Student: The target is a transglycosylase SLT domain-containing protein, or perhaps one domain of it: MTTHATRKKRVAHGDTSERDPSVVPESSKSALREAMRLEKIPTTQFQDLLWIMAQESSGKVDARNSYSTARGLFQLLRNNYELNPNGADSFGNDVEECQGGIRYIRQRYHSAAKARKFWQRHHWYY

The starting antibody Fv, numbered sequentially along each chain, is: VH: EVQLVESGGGLVQPGRSLRLSCTTSGFTLSGYLISWFRQAPGKGLEWVGFIAIKRYGGTAEYAAFVKGRFTISRDDSRSIAYLQMTSLKPEDTAVYYCSRLEDKEPRYAYWGQGTLVTVSS VL: DILMTQTPLSLSVTPGQPASISCKSSQSVTLSDSFKLLYWYLQKPGQSPQLLIYEASKRASGVPERFSGSGSGTDFTLKIRRVEAEDVGVYYCMQLFDLPLTFGQGTKVEIK

Folding the sequences together gives this model.
């Protein structure tokens, strides 16, 4: 950890970590910005939300987990699918997946900054 | 059928070393943080440490009473996590358990049956 | 380190009677109303710990409805509505809020 910001190991060329925000496609970053606008989230939270998205899915829309019901850009479990604007039908829609993720993070952590801080301290994620 | 099975316990003399194994099945180990816990006979539960997944840096954290003496590692290709214990003391006598941290709703729900380590002359 | 203090440490209960166990943490283990990093385990004689309650109030899979958890901040309670013979063992609270992870001392529940 240390702070991720003090080490170049966070970004490596042929071995760039799937957790690095730089691997997130621009389309997923654009979807996140639009979801933030729709959910009235301050633009100052973008980097922390992007970091979390990178941890969860590397920015892959409708990402699947073979061992759980975790799904989408923010890897929501089935009992949280209703947080998406259209429930389970939102998966495959990048903006709606981001909206569900934002709603989940607000509910459990209050902010993306607090969520990121907790995750980095404990070395595990949701 | 998530399973974790601890092995490698036994009777050892103080100052010696012992490696415990946490053999996992029914899930892909590489996706899960593994903690070790212990319980001395007739006493309560204690956290020993954990090893994070390699995607998150693969770092280990330890309780103060074992730091510098115990090392936690993982071999994801074999579905095994390890607890390497060195400089063992009588106070390390305990049943040792491993458990995985569940994702999304964090909790230690699946535990092995434990392996007894006895450190005695 | 977050100190977890359980009361009582021992409890004798007639079957069918309620039981209540308190767990107090030395600092808050609550991140939000929906994320309280307080957990309850039962260790039956000769067995591994069994998760009963996670995130203060959520029952783990297969845990009977007679078990309930409540609380927030630093004060948490496990309740058993009607104690059954199979409920004997040692109950532990545990926190996941900060490292090191810490447990309460345990509450031994016995049948009268």
């Amino acid at each position: 950890m240390t702070t991720h910001a003090t080490r170049k190991k966070r970004v490596a060329h042929g071995d760039t970590s799937e957790r690095d925000p730089s691997v997130v496609p621009e389309s997923s970053k654009s979807a996140l910005r639009e979801a933030m606008r729709l959910e009235k989230i301050p633009t100052t939270q973008f980097q922390d939300l992007l970091w979390i998205m990178a941890q969860e899915s590397s920015g892959k829309v409708d990402a699947r987990n073979s061992y759980s019901t975790a799904r989408g850009l923010f890897q929501l479990l089935r009992n949280n699918y209703e947080l998406n604007p259209n429930g389970a039908d939102s998966f495959g829609n990048d903006v709606e997946e981001c909206q569900g993720g934002i709603r989940y993070i607000r509910q459990r952590y209050h902010s993306a900054a607090k969520a990121r801080k907790f995750w980095q301290r404990h070395h595990w994620y949701y | 059928e998530v399973q974790l099975v601890e092995s490698g316990g036994g009777l050892v003399q103080p100052g010696r070393s012992l490696r415990l194994s946490c053999t996992t099945s029914g899930f892909t180990l590489s996706g899960y943080l593994i903690s070790w816990f212990r319980q001395a006979p007739g006493k309560g539960l204690e956290w020993v440490g954990f090893i994070a997944i390699k995607r998150y840096g693969g770092t280990a954290e330890y309780a103060a009473f074992v730091k510098g003496r115990f090392t936690i590692s993982r071999d994801d290709s074999r579905s095994i996590a390890y607890l390497q214990m060195t400089s063992l003391k009588p106070e390390d006598t305990a049943v040792y358990y491993c458990s995985r941290l569940e994702d999304k709703e964090p909790r230690y729900a699946y535990w092995g049956q434990g392996t007894l380590v006895t450190v005695s002359s | 380190d977050i100190l977890m203090t359980q009361t009582p440490l021992s409890l004798s209960v007639t079957p069918g009677q309620p039981a209540s166990i308190s767990c107090k943490s030395s600092q808050s283990v609550t991140l939000s109303d929906s994320f309280k990093l307080l957990y309850w385990y039962l260790q039956k004689p000769g067995q591994s710990p069994q998760l009963l309650i996670y995130e203060a109030s959520k029952r783990a899979s297969g845990v009977p409805e007679r078990f309930s958890g409540s609380g927030s901040g630093t004060d948490f309670t496990l309740k058993i509505r009607r104690v059954e013979a199979e409920d004997v063992g040692v109950y532990y609270c545990m926190q996941l809020f900060d490292l090191p992870l810490t447990f309460g001392q345990g509450t031994k529940v016995e049948i009268k």

How does it sit?

Tutor: Heavy Leu33, Tyr56, Leu101 and Pro106 surround target Trp124, while heavy Lys104 forms a salt bridge with target Glu56. The light chain covers target Tyr109 and Phe118, and light Glu55 and Asp98 pair with target Arg108 and Arg121. These structures, and every effect on binding, come from computation rather than experiment.

Student: How would you describe the impact of heavy Lys104 to Arg with light Phe35 to Ile?

Tutor: Negative, most likely. The mutant has no reliable placement. Bulkier arginine may fit the lysine's site poorly, or isoleucine may cover target Tyr109 and Phe118 less well than a ring.

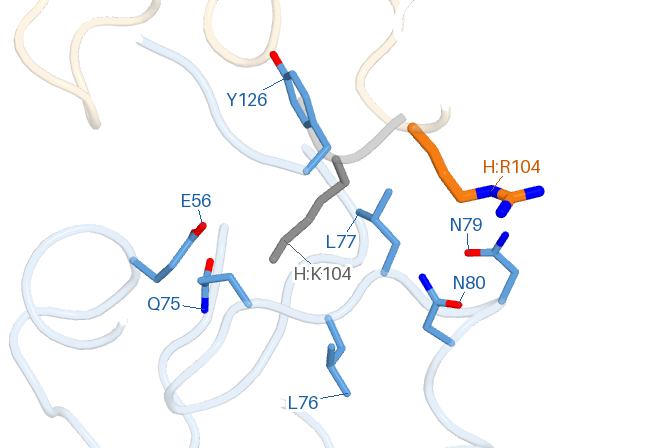
Heavy Lys104 to Arg near target Glu56 and Gln75, with old side chains gray, new orange and target residues blue. The close-ups each come from a single predicted structure, whose polar contacts are dashed; some don't hold up in repeat predictions, and the text doesn't count them.

Student: How does heavy Ser30 to Glu with light Phe35 to Tyr change binding?

Tutor: It is predicted to boost it, and this becomes the incumbent. In CDR-H1, glutamate grazes target Tyr67, where serine had no steady contact. In CDR-L1, tyrosine keeps a ring against target Arg108 and Tyr109, though it leaves Phe118. Either substitution could be responsible.

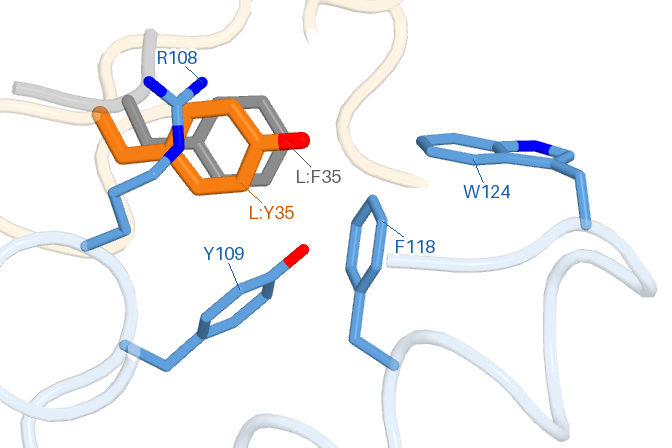
Light Phe35 to Tyr beside target Arg108, Tyr109 and Phe118.

Student: Does heavy Arg55 to Lys with light Leu101 to Tyr undermine the incumbent?

Tutor: No, it is predicted to build on it, and both are kept. Lysine makes only glancing contacts, now including target Glu56. In CDR-L3, tyrosine hydrogen-bonds to target His122 and Trp124, where leucine made no steady contact. Its length and hydroxyl plausibly explain the gain.

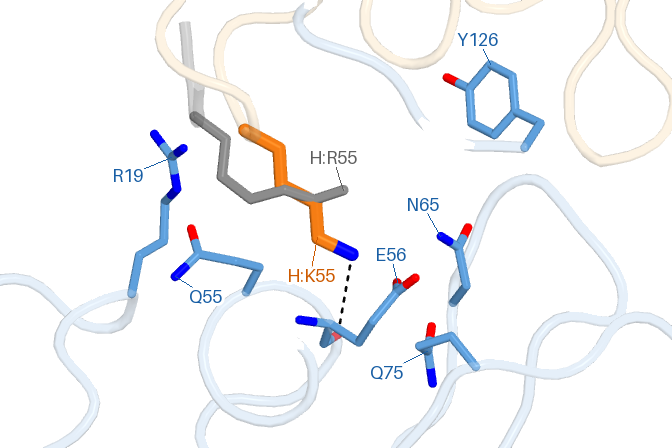
Heavy Arg55 to Lys near target Arg19, Glu56 and Gln75.

Student: Does heavy Leu101 to Val with light Leu31 to Tyr improve or spoil binding?

Tutor: It tends to spoil it in the predictions. Shorter valine retains target Trp124 but loses Tyr126, while the tyrosine meets the same partners as leucine. Light Tyr35 also loses a hydrogen bond to target Tyr126's backbone, so a looser hold there may be the cost.

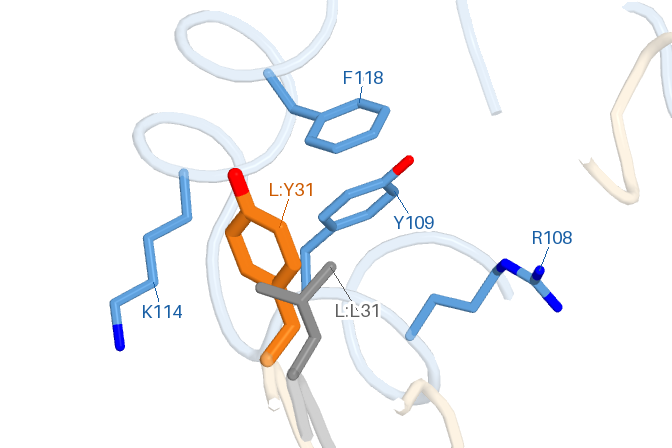
Light Leu31 to Tyr beside target Tyr109 and Phe118.

Student: Could heavy Asp103 to Leu and Lys104 to Ile, with light Ser32 to Asp and Leu99 to Glu, boost binding?

Tutor: No, predicted binding falls sharply, with no dependable arrangement. Two charged CDR-H3 residues turn greasy, and light Ser32's hydrogen bonds to the backbone of target Gln107 and Arg108 are put at risk. No single cause can be identified.

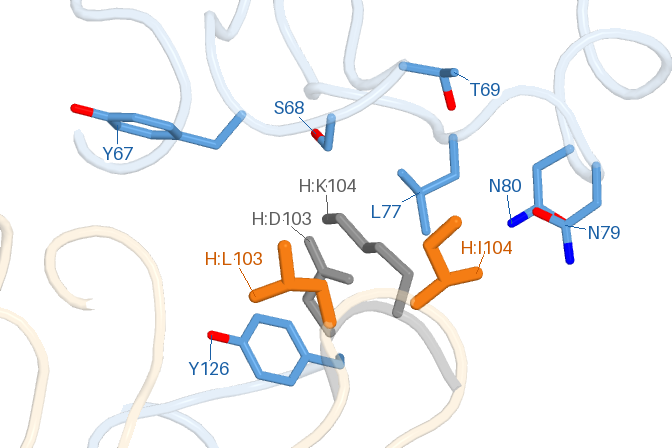
Heavy Asp103 to Leu and Lys104 to Ile, laid onto the earlier pose near target Leu77 and Tyr126.

Student: What is the impact of heavy Lys104 to Asn with light Phe97 to Tyr?

Tutor: Negligible, most likely, so the incumbent stays. Asparagine trades contact with target Leu77 for a hydrogen bond to Asn79. Light position 97 bonds to target His122 through its backbone with either ring. Gains and losses elsewhere may cancel.

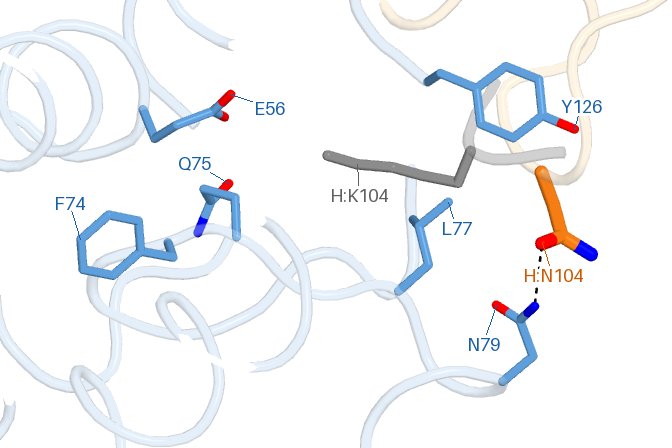
Heavy Lys104 to Asn near target Leu77 and Asn79.

Student: How do heavy Leu101 to Pro and Glu102 to Lys change binding?

Tutor: They leave predicted binding about as is. Neither new residue holds the target, so leucine's contacts with target Trp124 and Tyr126 disappear. Heavy Tyr32 gains a hydrogen bond to target Tyr67's backbone and heavy Glu105 reaches target Tyr126, perhaps compensating.

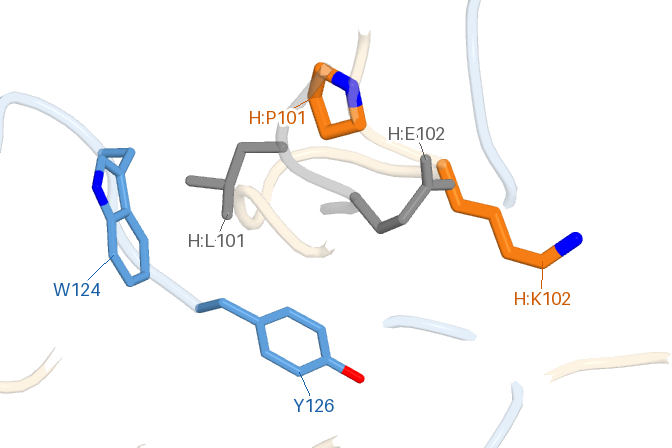
Heavy Leu101 to Pro and Glu102 to Lys near target Trp124 and Tyr126.

Student: Does heavy Thr59 to Leu with light Asp98 to Tyr undermine the incumbent?

Tutor: Yes, severely, in the prediction. Leucine still touches target His123 and adds Ser17, but neutral tyrosine cannot replace aspartate's salt bridge to target Arg121. The binder shifts, and light Leu99 loses that arginine too.

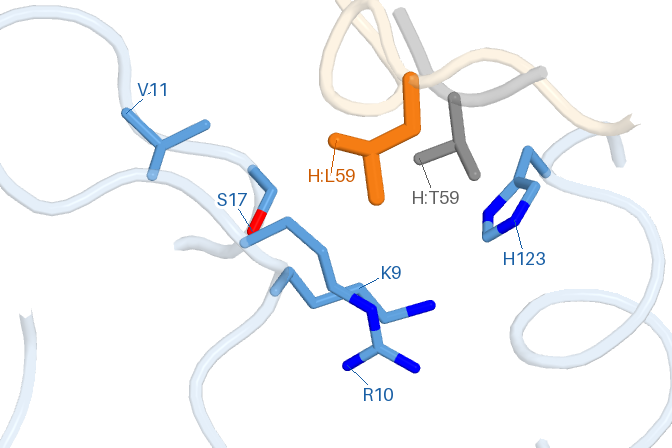
Heavy Thr59 to Leu near target Ser17 and His123.

Student: Do heavy Gly31 to Arg and Phe50 to Asp improve or spoil binding?

Tutor: They are expected to spoil it badly, and no convincing complex emerges. Glycine only brushed target Tyr67, whereas phenylalanine lay against target His123. Replacing that ring with a small charged group may leave a poorly filled gap.

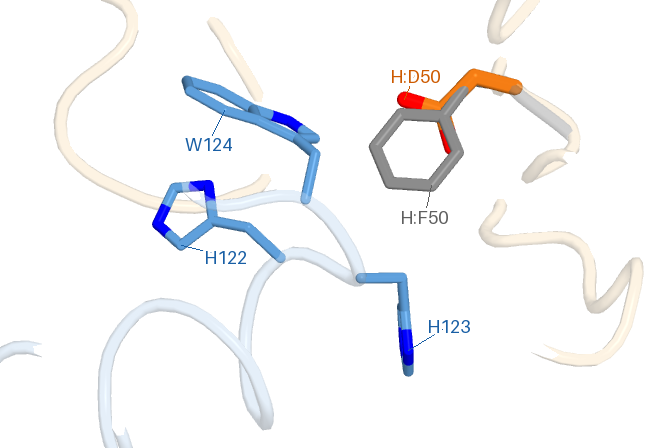
Heavy Phe50 to Asp, laid onto the earlier pose near target His123 and Trp124.

Student: Could heavy Leu33 to His, Tyr56 to Phe and Thr59 to Ile, with light Leu96 to Phe, boost binding?

Tutor: No, they likely reduce it. Histidine adds a hydrogen bond to target His123's backbone, but heavy Phe56 gives up target His123 and Tyr126 for Arg19 and Tyr125. The other substitutions keep their partners. The contacts do not single out a cause.

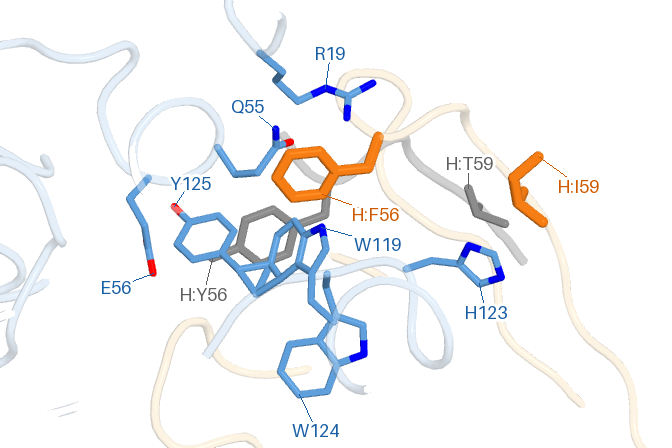
Heavy Tyr56 to Phe and Thr59 to Ile near target Trp119, His123 and Trp124.

Student: How would you describe heavy Gly31 to Arg with heavy Pro106 to His?

Tutor: Neutral, most likely. Arginine leans on target Tyr67, while histidine keeps target Trp124 and trades Tyr126 for Phe118 and His122. Arginine's being tolerated here points to heavy Asp50 as the earlier problem.

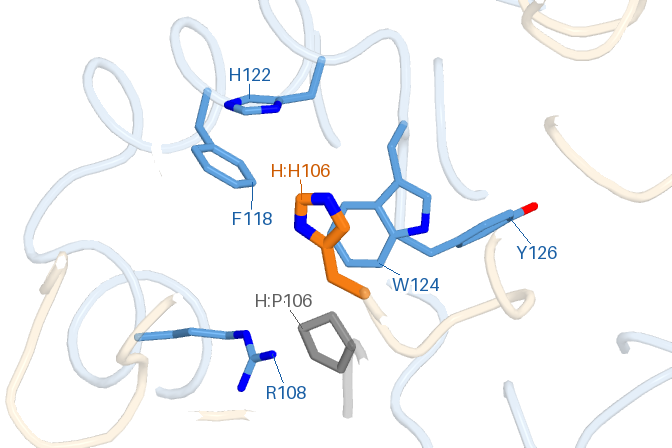
Heavy Pro106 to His near target Phe118, His122 and Trp124.

Student: How do heavy Lys55 to Thr and Thr59 to Leu change binding?

Tutor: They greatly erode predicted binding. Short, neutral threonine no longer approaches target Glu56. Leucine stays on target His123, but heavy Tyr56 loses target His123 and Trp124. Both mutants with heavy Leu59 fare badly, suggesting it unsettles CDR-H2, though neither isolates it.

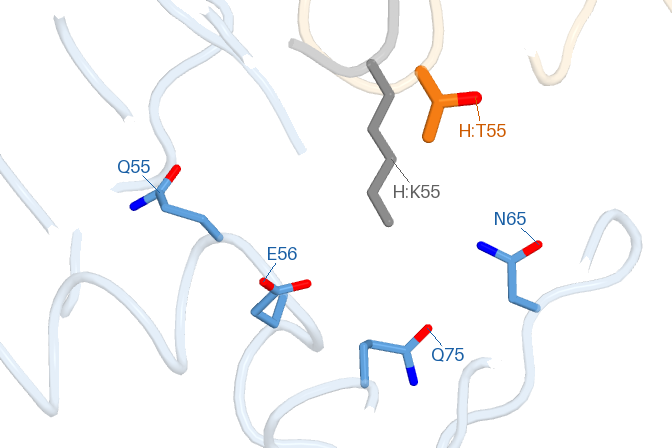
Heavy Lys55 to Thr near target Gln55 and Glu56.

Student: Do heavy Leu33 to Gly and Lys104 to Asn undermine the incumbent?

Tutor: No, they are predicted to improve on it, giving a new incumbent. Glycine surrenders contact with target Trp124. Asparagine leaves target Leu77, touches Asn79, and hydrogen-bonds to Asn80 and, through its own backbone, Arg108. Since this asparagine was neutral in other company, the room glycine frees may help the loops settle.

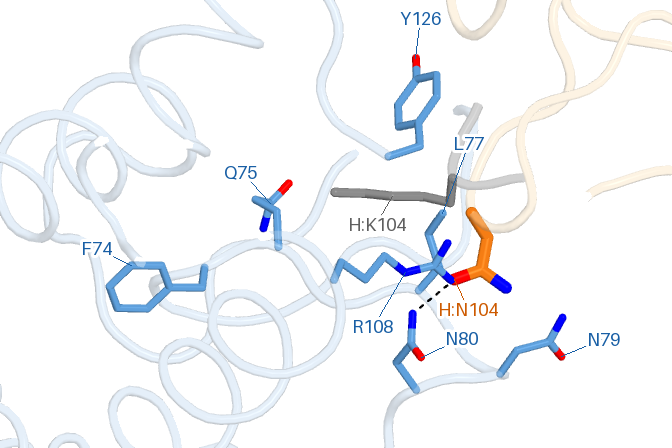
Heavy Lys104 to Asn near target Asn79, Asn80 and Arg108.

Student: Do heavy Gly57 to Leu and Asp103 to Asn, with light Leu31 to Val and Phe97 to Gly, improve or spoil binding?

Tutor: They tend to improve predicted binding, and all are kept. Where glycine only skimmed the surface, leucine rests against target Thr16, Ser17, Glu18 and Trp119, plausibly supplying the gain. Asparagine retains target Leu77 and Tyr126, and valine keeps target Tyr109 but loses Phe118. Light Gly97 preserves the backbone bond to target His122.

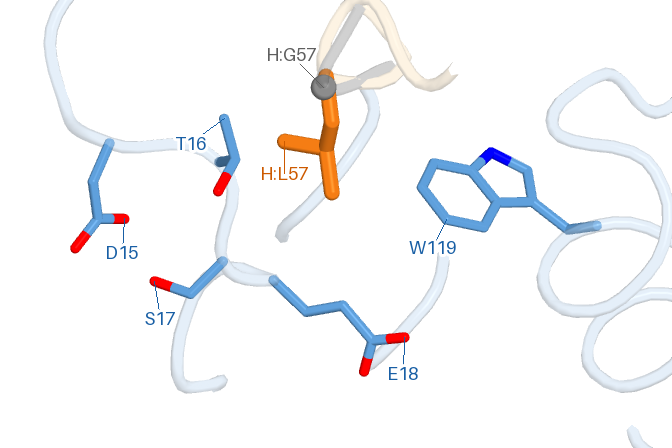
Heavy Gly57 to Leu beside target Thr16, Ser17, Glu18 and Trp119.

Student: Could heavy Leu101 to Phe and Asn104 to Tyr boost binding?

Tutor: No, they likely reduce it. Phenylalanine keeps leucine's partners, but tyrosine exchanges target Asn79 and Arg108 for Leu77, and heavy Tyr56 loses its hydrogen bond to target Glu56. Two larger rings may crowd CDR-H3.

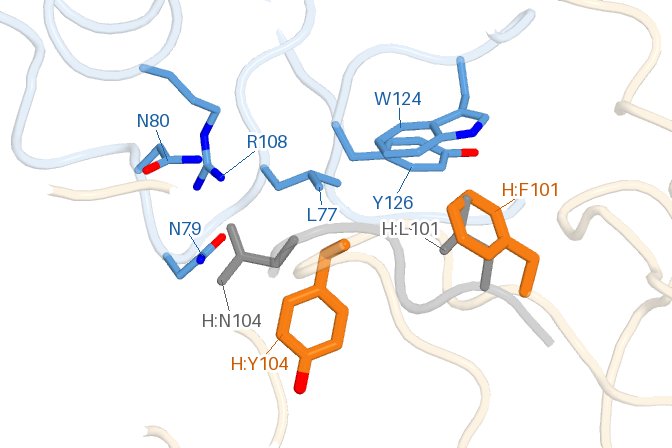
Heavy Leu101 to Phe and Asn104 to Tyr near target Leu77, Trp124 and Tyr126.

Student: What is the impact of light Tyr35 to Asp and Gly97 to Leu?

Tutor: Strongly negative, most likely. The binder docks differently. Aspartate abandons target Arg108, Tyr109 and Tyr126 for a salt bridge with Arg121, and leucine loses the backbone bond to target His122. One new charge pair apparently cannot replace those contacts.

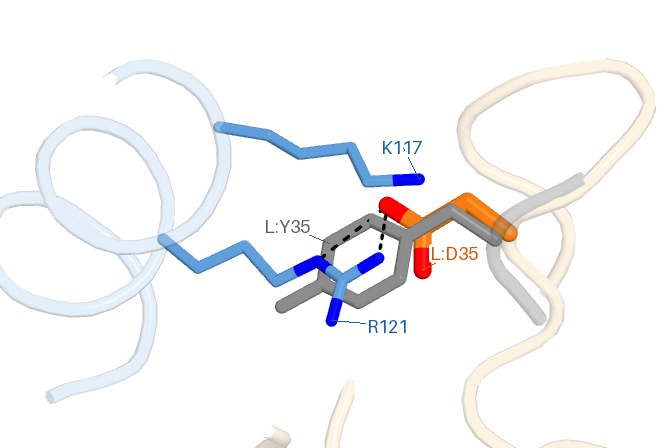
Light Tyr35 to Asp near target Lys117 and Arg121, with the old binder laid onto the new pose.

Student: How do heavy Gly31 to Asp and Asn104 to Gln, with light Tyr35 to Phe and Tyr101 to Asp, change binding?

Tutor: They sharply erode predicted binding, leaving no trustworthy placement. Both light substitutions remove tyrosine hydroxyls from residues that hydrogen-bond to the target. Losing light Tyr101's reach to target His122 and Trp124 is a plausible cause, but the heavy substitutions may contribute.

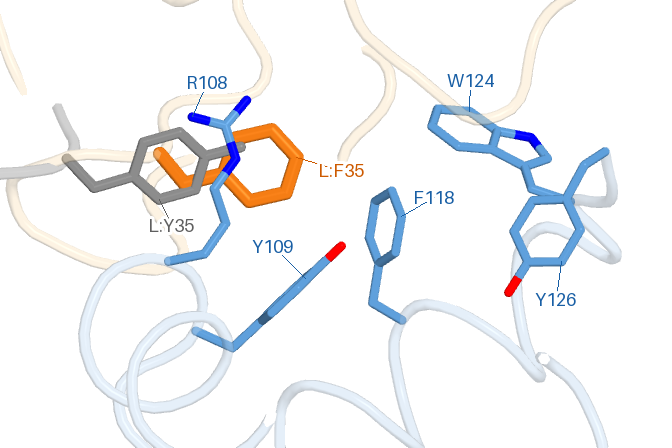
Light Tyr35 to Phe near target Arg108, Tyr109 and Tyr126.

Student: Which design comes out best?

Tutor: The incumbent, with heavy Glu30, Gly33, Lys55, Leu57, Asn103 and Asn104, and light Val31, Tyr35, Gly97 and Tyr101. It is predicted to bind far better than the start, with a confidently modelled interface: VH: EVQLVESGGGLVQPGRSLRLSCTTSGFTLEGYGISWFRQAPGKGLEWVGFIAIKKYLGTAEYAAFVKGRFTISRDDSRSIAYLQMTSLKPEDTAVYYCSRLENNEPRYAYWGQGTLVTVSS VL: DILMTQTPLSLSVTPGQPASISCKSSQSVTVSDSYKLLYWYLQKPGQSPQLLIYEASKRASGVPERFSGSGSGTDFTLKIRRVEAEDVGVYYCMQLGDLPYTFGQGTKVEIK

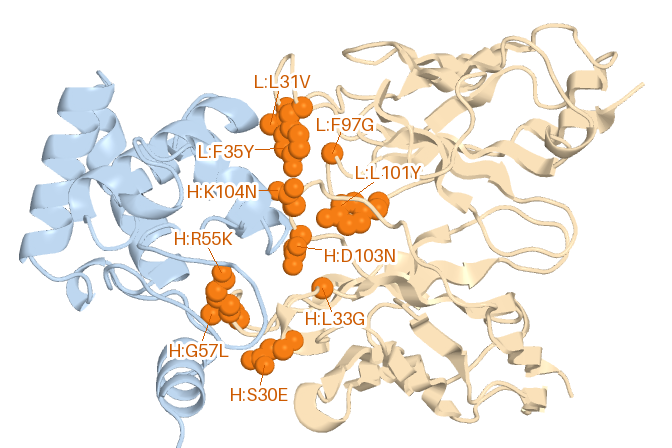
The final complex, with the target pale blue, the binder pale orange and changed side chains as orange spheres.

Student: What does this target want from a binder?

Tutor: The predictions favor rings and nonpolar side chains around the target's aromatic stretch from Phe118 to Tyr126: heavy Phe50, Tyr56, Leu57 and Leu101. They favor tyrosines at light 35 and 101, which both pack and hydrogen-bond, and a small polar asparagine at heavy 104 alongside glycine at heavy 33. Charges complement one another, with heavy Lys55 facing target Glu56, and light Glu55 and Asp98 facing target Arg108 and Arg121. Light 97 contributes through its backbone and can do without a side chain.

The predictions disfavor aspartate in place of interface rings, leucine at heavy 59, bulkier residues at heavy 104, and losing light Asp98's charge. Since substitutions always come in groups, each preference remains an inference.